# Shaping a minibinder for TsaE

The target is the tRNA threonylcarbamoyladenosine biosynthesis protein TsaE from Bacillota: MLEIRSEHEMIQLGEKIGERLNTGDLLFLSGDLGTGKTTLTKGIAKSLEIKEEITSPTFQIIKSYQGRISLNHLDLYRLKDQNELDIIDPDSLFDSGAVVVEWGDLWDKSLYPQYLEIKIEYNHGSNGRIVTFCPFGPYYQKFIEGMDQC

The starting binder has 63 residues: HRVYVEMSMADENDERVLRILKKRLREAKSREEFERVLRKLESFLKRFLKRNPGAEVISDIRQ

Backbone model:
């Protein structure tokens, strides 16, 4: 559990995550609107040397960026069911880079033995955020070592 | 349908997901569903091998 006190700190956290990302990685970003999911993704993109401006692909569903590896940014908010997600075929994206998913409740995580979920919540009584790393599987447990320290 | 997959160095979570994907392949009701599930299995196996250097996968999958 980390306290993040500013947009700059959220970007710095994203940079640390991006430094460790490899092709095939699966990250879920959860949190209410405005908590900083896209800000964290901008930090990830910065360390992947992506030059394009990062925006949430709520209407496009998928937007992919090329850097050290591809950053495949998904937003599932508008999807209605698993069939729509299956048609998108998100597994095809792992070959080129990492997959970062916003609003991923529709994603059937039972088919993925290892992934990282990052929860971003408002820090009540301040303008800050609380970030929680929820690794699933030993690969992502190792991935987050040293990152949950302020 | 014939679905045979063996993974060296797999842990309990890898084996659990493999069992689910193999079951879905056997139960697929259309060519489109079979091919969709097969792509998920292929992606799962590629990511398994990336996480487990030195692991081996033996597979024989027929519709």
């Amino acid at each position: 559990m980390l306290e993040i006190r500013s947009e700059h700190e959220m970007i710095q956290l994203g940079e640390k995550i991006g430094e460790r990302l490899n092709t095939g990685d699966l990250l879920f970003l959860s949190g209410d609107l405005g908590t900083g999911k896209t800000t964290l993704t901008k930090g990830i993109a910065k360390s992947l040397e992506i030059k394009e401006e990062i925006t949430s692909p709520t209407f496009q569903i998928i937007k992919s960026y090329q850097g050290r590896i591809s950053l495949n940014h998904l937003d599932l908010y508008r999807l209605k069911d698993q069939n729509e997600l299956d048609i998108i075929d998100p597994d095809s994206l792992f070959d080129s880079g990492a997959v970062v998913v916003e609003w991923g409740d529709l994603w059937d995580k039972s088919l993925y033995p290892q992934y990282l979920e990052i929860k971003i919540e408002y820090n009540h009584g301040s303008n800050g955020r609380i970030v929680t790393f929820c690794p699933f599987g030993p690969y992502y447990q190792k991935f987050i070592e040293g990152m949950d320290q302020c | 349908h014939r679905v045979y997959v063996e993974m060296s160095m797999a842990d309990e979570n890898d084996e659990r997901v493999l069992r689910i994907l193999k079951k879905r392949l056997r139960e697929a009701k259309s060519r489109e569903e079979f091919e969709r599930v097969l792509r998920k299995l292929e992606s799962f196996l590629k990511r398994f091998l990336k996480r487990n250097p030195g692991a081996e996968v033996i597979s024989d999958i027929r519709q």

The site combines acidic target residues (Asp25, Asp91, Asp95), nonpolar ones (Phe94, Leu111, Pro113), tyrosines 112, 139 and 140, and loop backbone around Gly24 and Gln114. Two binder helices face it. All structures and outcomes here are model predictions, and experiments might show something different.

Mutations are always in the binder, and each variant is compared with the working design, the best so far.

## Contacts along both helices

Problem: Binder Asp14 grazes target Pro113 and Gln114, Arg24 pairs with target Asp108 and touches Leu111, and Lys50 meets target Thr23. True or false: D14N, R24I and K50A would improve predicted binding.

Solution: False, the variant would underperform badly. No reliable complex emerges, perhaps because an acidic surface suits the two positive charges removed.

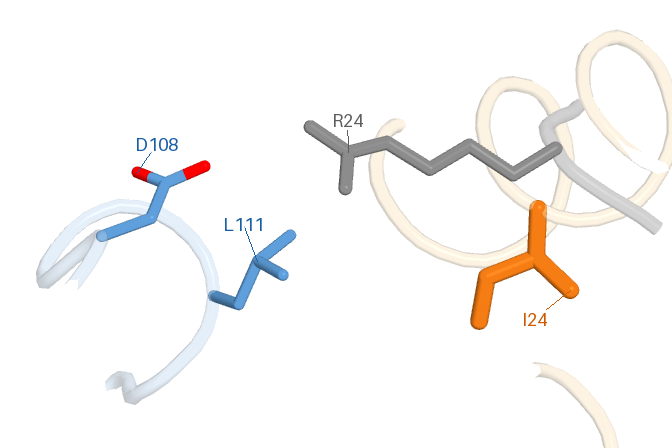
R24I overlaid on the earlier pose near target Asp108 and Leu111, with the old side chain gray, the new orange and target residues blue. Dashes in these pictures mark polar contacts in a single prediction; the text counts only contacts that most of the models share.

Problem: Binder Asn13 and Asp14 skim target Pro113, while Arg47 pairs with target Asp91 and contacts Gly24, Phe94 and Tyr112. Is N13I with D14V and R47L a predicted upgrade?

Solution: No, a steep downgrade, without a dependable pose. Leucine cannot reproduce arginine's reach or charge, which may matter.

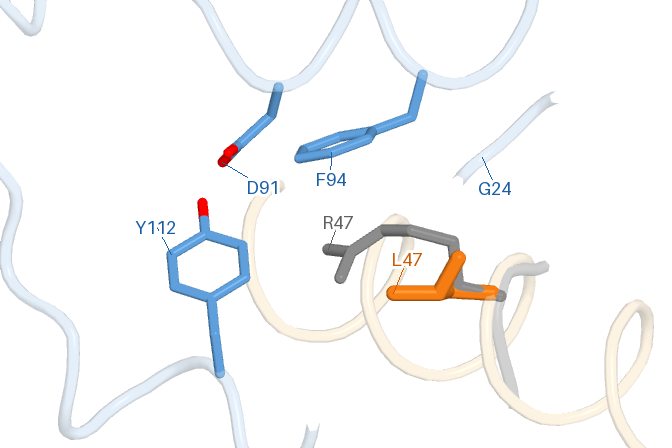
R47L near target Gly24, Asp91, Phe94 and Tyr112.

Problem: Binder Ile20, Ser43 and Lys50 touch target Leu111, Asp91 and Thr23, respectively. Would I20H, S43G and K50I make a stronger or weaker candidate?

Solution: Much weaker, it seems. His20 and Ile50 keep those partners, but Gly43 loses contact and may destabilize its helix. Salt bridges to target Asp86 and Asp108 vanish, although one to Asp25 forms.

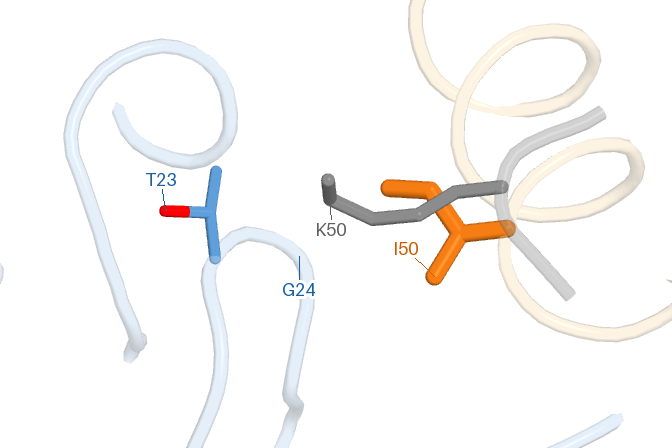
K50I near target Thr23 and Gly24.

Problem: Binder Asn13 and Asp14 only brush target Pro113. Predicted gain, loss or no change from N13D and D14L?

Solution: Loss. Asp13 settles against target Pro113, but Leu14 finds no partner. Salt bridges to target Asp86 and Asp91 disappear, possibly outweighing new hydrogen bonds to the Thr23 and Gly24 backbone.

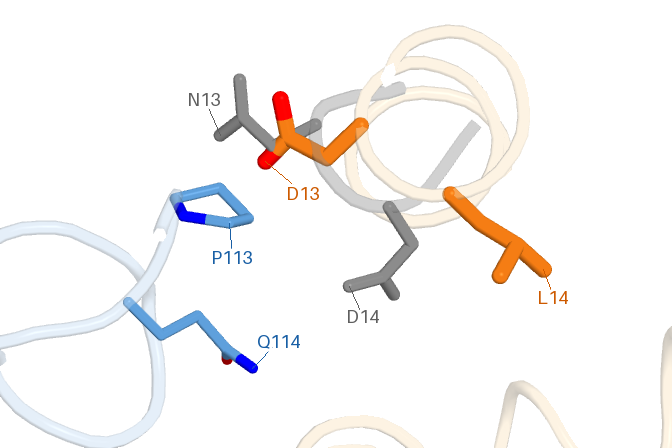
N13D and D14L near target Pro113 and Gln114.

## The second helix and the acidic patch

Problem: Binder Lys40 and Arg47 both pair with target Asp91. Say what K40S with R47V does to the modelled interaction.

Solution: It loosens it severely, leaving the binder's placement uncertain. Neither short, neutral replacement can form a salt bridge, a likely cause.

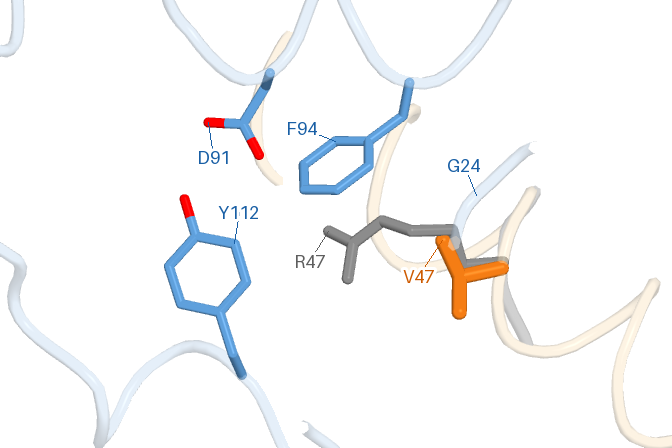
R47V overlaid on the earlier pose near target Asp91, Phe94 and Tyr112.

Problem: Binder Leu21 hardly reaches target Leu111, and Ser43 rests on target Asp91. True or false: L21F with S43R would outperform the working design in predicted binding.

Solution: True, and both mutations carry forward. Phe21 meets target Leu111, while Arg43 pairs with target Asp89 and lies against Asp91 and Ser92. Longer reach may help both, though binder Arg39 and Lys40 give up their earlier salt bridges.

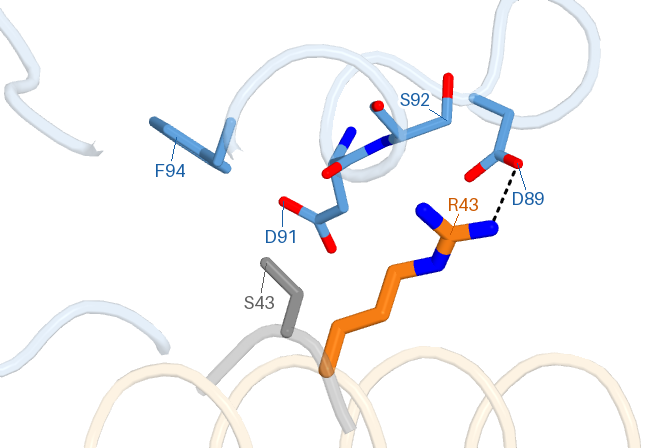
S43R near target Asp89, Asp91 and Ser92.

Problem: Binder Arg16 grazes target Ser110, Val17 sits on target Leu111 and Pro113, and Phe21 shares that leucine. Is R16H with V17I and F21L a predicted upgrade?

Solution: No, a large downgrade, with no convincing complex. Reshaping these side chains may spoil the nonpolar fit, but the culprit is unclear.

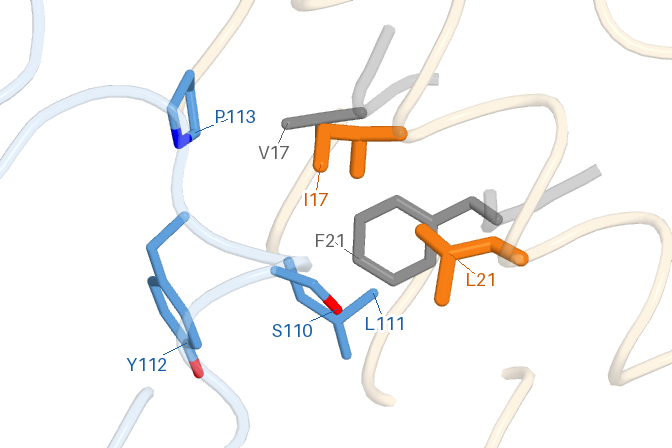
V17I and F21L near target Leu111 and Pro113.

Problem: Binder Val17 contacts target Leu111 and Pro113, while Lys40 and Arg47 pair with target Asp86 and Asp91, respectively. Would V17I, K40I and R47Q make a stronger or weaker candidate?

Solution: Far weaker, it seems, and no pose is trustworthy. Glutamine remains polar, but losing two positive charges probably hurts.

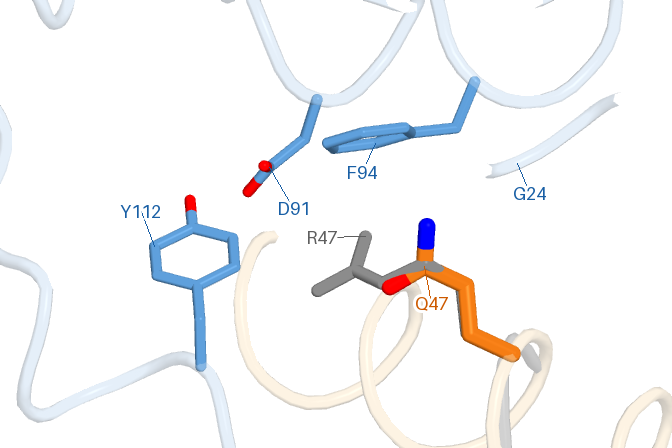
R47Q overlaid on the earlier pose near target Asp91, Phe94 and Tyr112.

Problem: Binder Tyr4 has no lasting target contact, Lys40 pairs with target Asp86, and Arg51 skims target Pro113 and Gln114. Predicted gain, loss or no change from Y4H, K40R and R51H?

Solution: Gain, and all three join the working design. The binder shifts, and Phe21 leaves target Leu111. Arg40 pairs with target Asp91 and hydrogen-bonds to Tyr112, His51 nestles against target Gln114, Tyr139 and Tyr140, and His4 still has no partner. Arginine's branched tip and histidine's ring plausibly suit these neighbors.

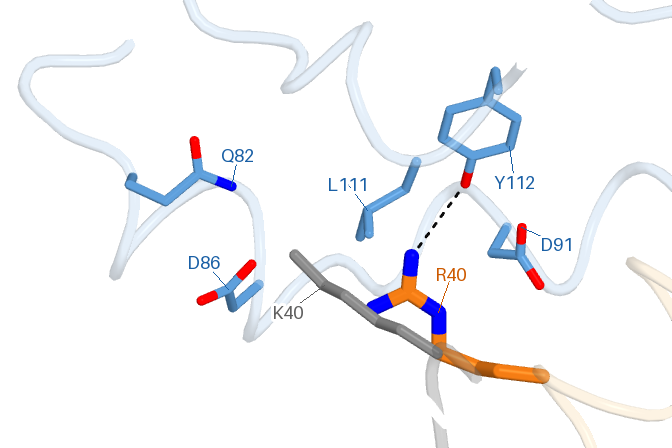
K40R near target Asp86, Asp91 and Tyr112.

Problem: Binder Arg40 holds target Asp91 and Tyr112, and Arg43 pairs with target Asp91 and Asp95. Say what R40E with R43K does to the modelled interaction.

Solution: It loosens it greatly. Lys43 pairs with target Asp89 instead, and Glu40 loses contact, probably repelled by the aspartates.

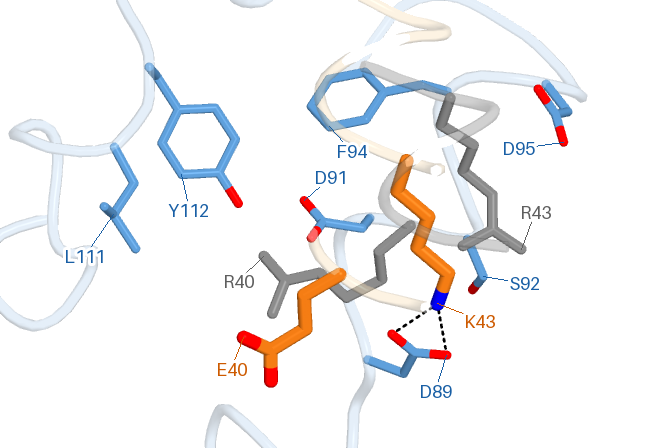
R40E and R43K near target Asp89, Asp91, Asp95 and Tyr112.

Problem: Binder Asp14 brushes target Pro113, Arg43 pairs with target Asp91 and Asp95, and Lys46 has no stable partner. True or false: D14E, R43V and K46R would improve predicted binding.

Solution: True, and all three are kept. The longer Glu14 reaches target Pro113 and hydrogen-bonds to Gln114. Val43 fits against target Asp91 and Phe94, while Arg46 takes over the Asp95 salt bridge. This division of labor may free position 43 for nonpolar contact.

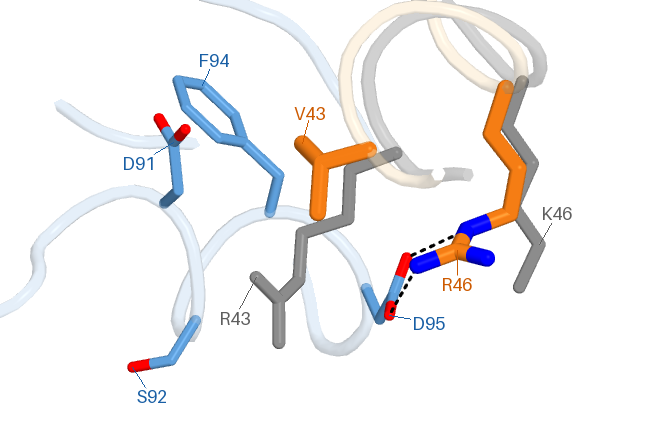
R43V and K46R near target Asp91, Phe94 and Asp95.

Problem: Binder Arg40 holds target Asp91 and Tyr112, Val43 touches target Phe94, and His51 meets target Tyr139 and Tyr140. Is R40K with V43G and H51R a predicted upgrade?

Solution: No, a downgrade. The pose moves: Lys40 keeps the salt bridge but not the tyrosine hydrogen bond, Gly43 loses contact, and Arg51 merely grazes target Gln114. Contacts regained by the first helix apparently cannot compensate.

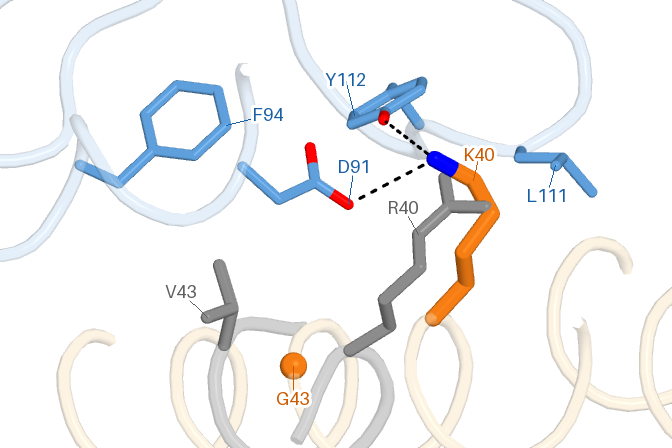
R40K and V43G near target Asp91, Phe94 and Tyr112.

## The target's loops and aromatic residues

Problem: Binder Arg24 skims target Leu111, Phe44 rests on target Pro113, and Arg47 now hydrogen-bonds to the target's Gly24 and Gln114 backbone beside Phe94. Would R24E, F44M and R47D make a stronger or weaker candidate?

Solution: Much weaker, it seems, with no credible placement. Aspartate cannot donate arginine's hydrogen bonds, and two added acids probably repel the site.

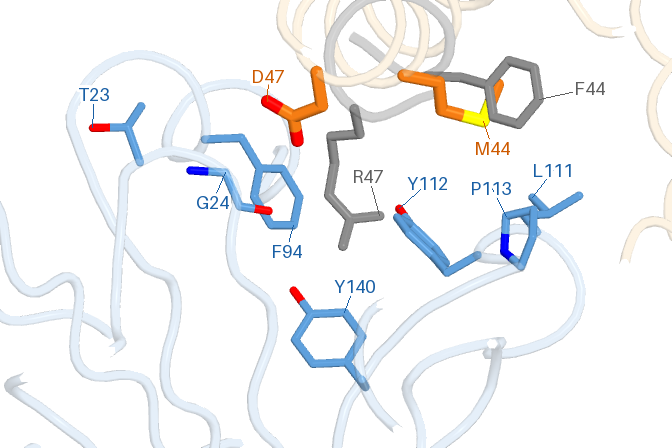
R47D and F44M overlaid on the earlier pose near target Gly24, Phe94 and Pro113.

Problem: Binder Arg24 grazes target Leu111, Arg40 holds target Asp91 and Tyr112, and Arg47 links target Gly24 and Gln114. Predicted gain, loss or no change from R24M, R40M and R47S?

Solution: A heavy loss, without a reliable complex. Methionine offers no charge, and serine is probably too short to link the loops.

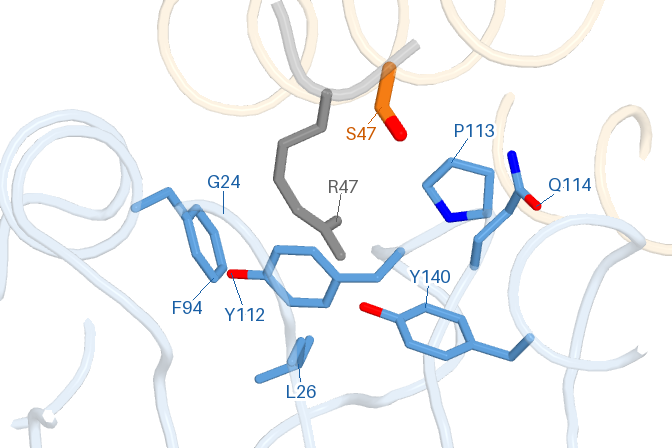
R47S near target Gly24, Phe94 and Gln114.

Problem: Binder Asn13 brushes target Pro113, and Arg40 engages target Asp91 and Tyr112. Say what N13K with R40N does to the modelled interaction.

Solution: It loosens it sharply. Lys13 remains peripheral, Asn40 scarcely reaches target Asp89 and Asp91, and binder Arg16 releases target Ser110. Lost charge and reach at position 40 are the likelier cause.

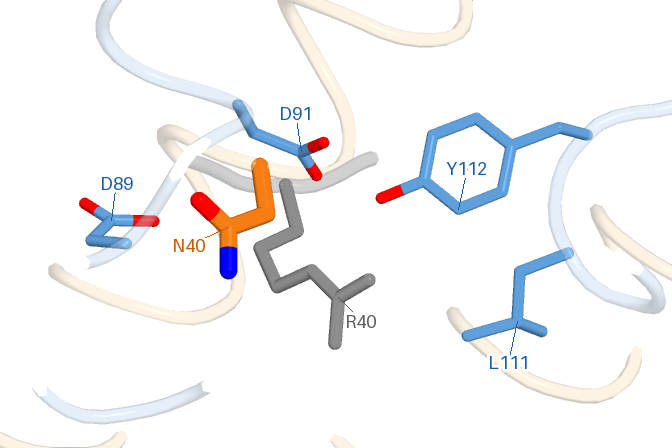
R40N near target Asp89, Asp91 and Tyr112.

Problem: Binder Val43 and Arg47 touch target Phe94, and Phe44 covers target Pro113. True or false: V43I, F44N and R47Y would improve predicted binding.

Solution: False, the variant would fall far behind, with no settled pose. Asparagine sacrifices nonpolar surface, and tyrosine probably cannot replace arginine's two backbone bonds.

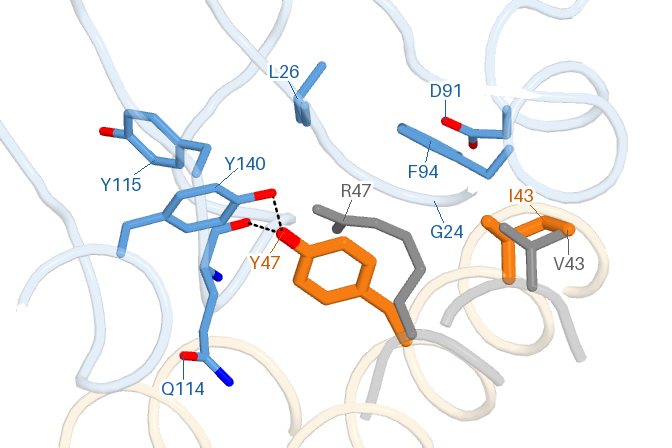
R47Y and V43I near target Gly24, Phe94 and Gln114.

Problem: Binder Arg46 pairs with target Asp95, Arg47 bonds to target Gly24 and Gln114, and His51 meets target Tyr139 and Tyr140. Is R46Q with R47M and H51K a predicted upgrade?

Solution: No, a major downgrade, and the placement is unresolved. Giving up a salt bridge, hydrogen-bond donors and a ring together may be too costly.

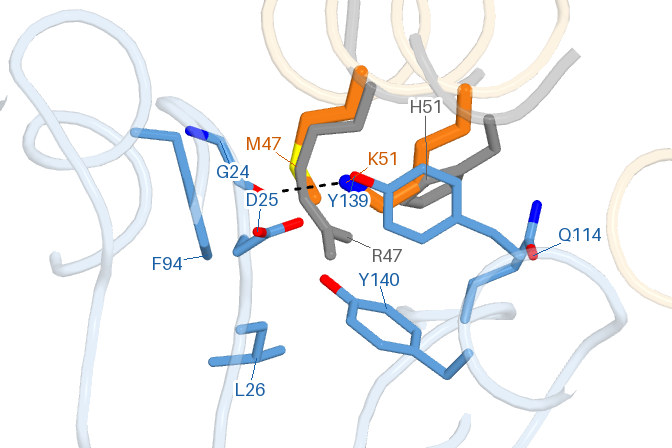
H51K and R47M near target Gly24, Gln114, Tyr139 and Tyr140.

Problem: Binder Arg16 bonds to the target's Ser110 backbone, Arg24 skims target Leu111, and Arg47 links target Gly24 and Gln114. Would R16Q, R24Q and R47W make a stronger or weaker candidate?

Solution: Far weaker, it seems, with no believable complex. Three positive charges disappear, and rigid tryptophan may fit poorly between the loops.

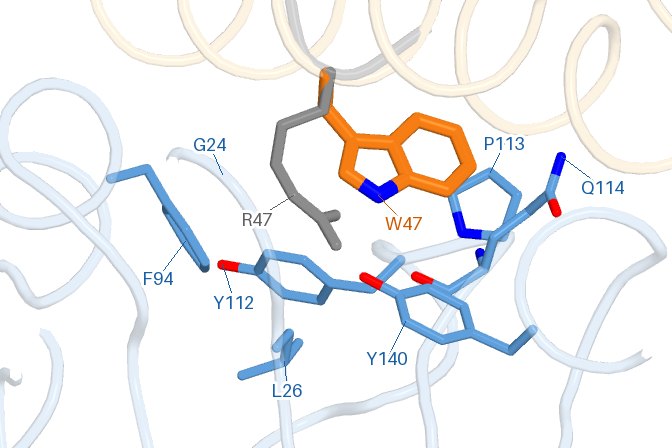
R47W overlaid on the earlier pose near target Gly24, Phe94 and Gln114.

## The whole interface

The best design carries Y4H, D14E, L21F, K40R, S43V, K46R and R51H: HRVHVEMSMADENEERVLRIFKKRLREAKSREEFERVLRRLEVFLRRFLKHNPGAEVISDIRQ

Its interface is confidently modelled, and its predicted binding is far better than the start's.

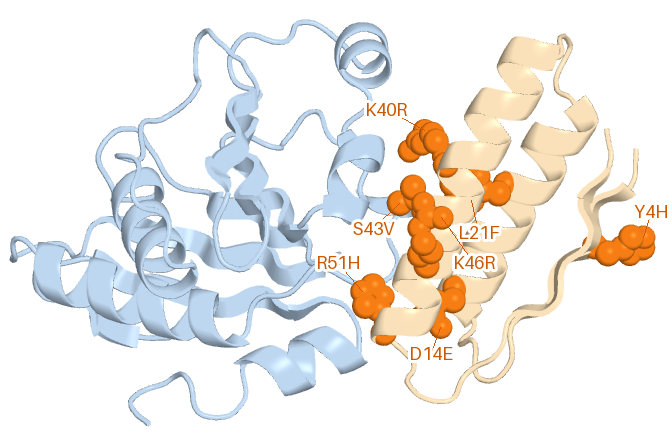
The final complex, with the target pale blue, the binder pale orange and changed side chains as orange spheres.

Because mutations always come in groups, individual roles are inferred. On the second helix, the predictions favor Arg40 for target Asp91 and Tyr112, Arg46 for target Asp95, and Arg47 for the target's Gly24 and Gln114 backbone. Binder Lys50 pairs with target Asp25 and hydrogen-bonds to Thr23 and Tyr139, beside the ring of binder His51 against target Tyr139 and Tyr140.

They also favor nonpolar side chains: Val43 against target Phe94, and Val17, Ile20 and Phe44 over target Leu111 and Pro113. On the first helix, long polar Glu14 and Arg16 reach target Gln114 and Ser110.

The predictions disfavor acidic or neutral residues at binder position 40, glycine at 43 and, above all, replacing Arg47: every variant lacking it loses a dependable pose.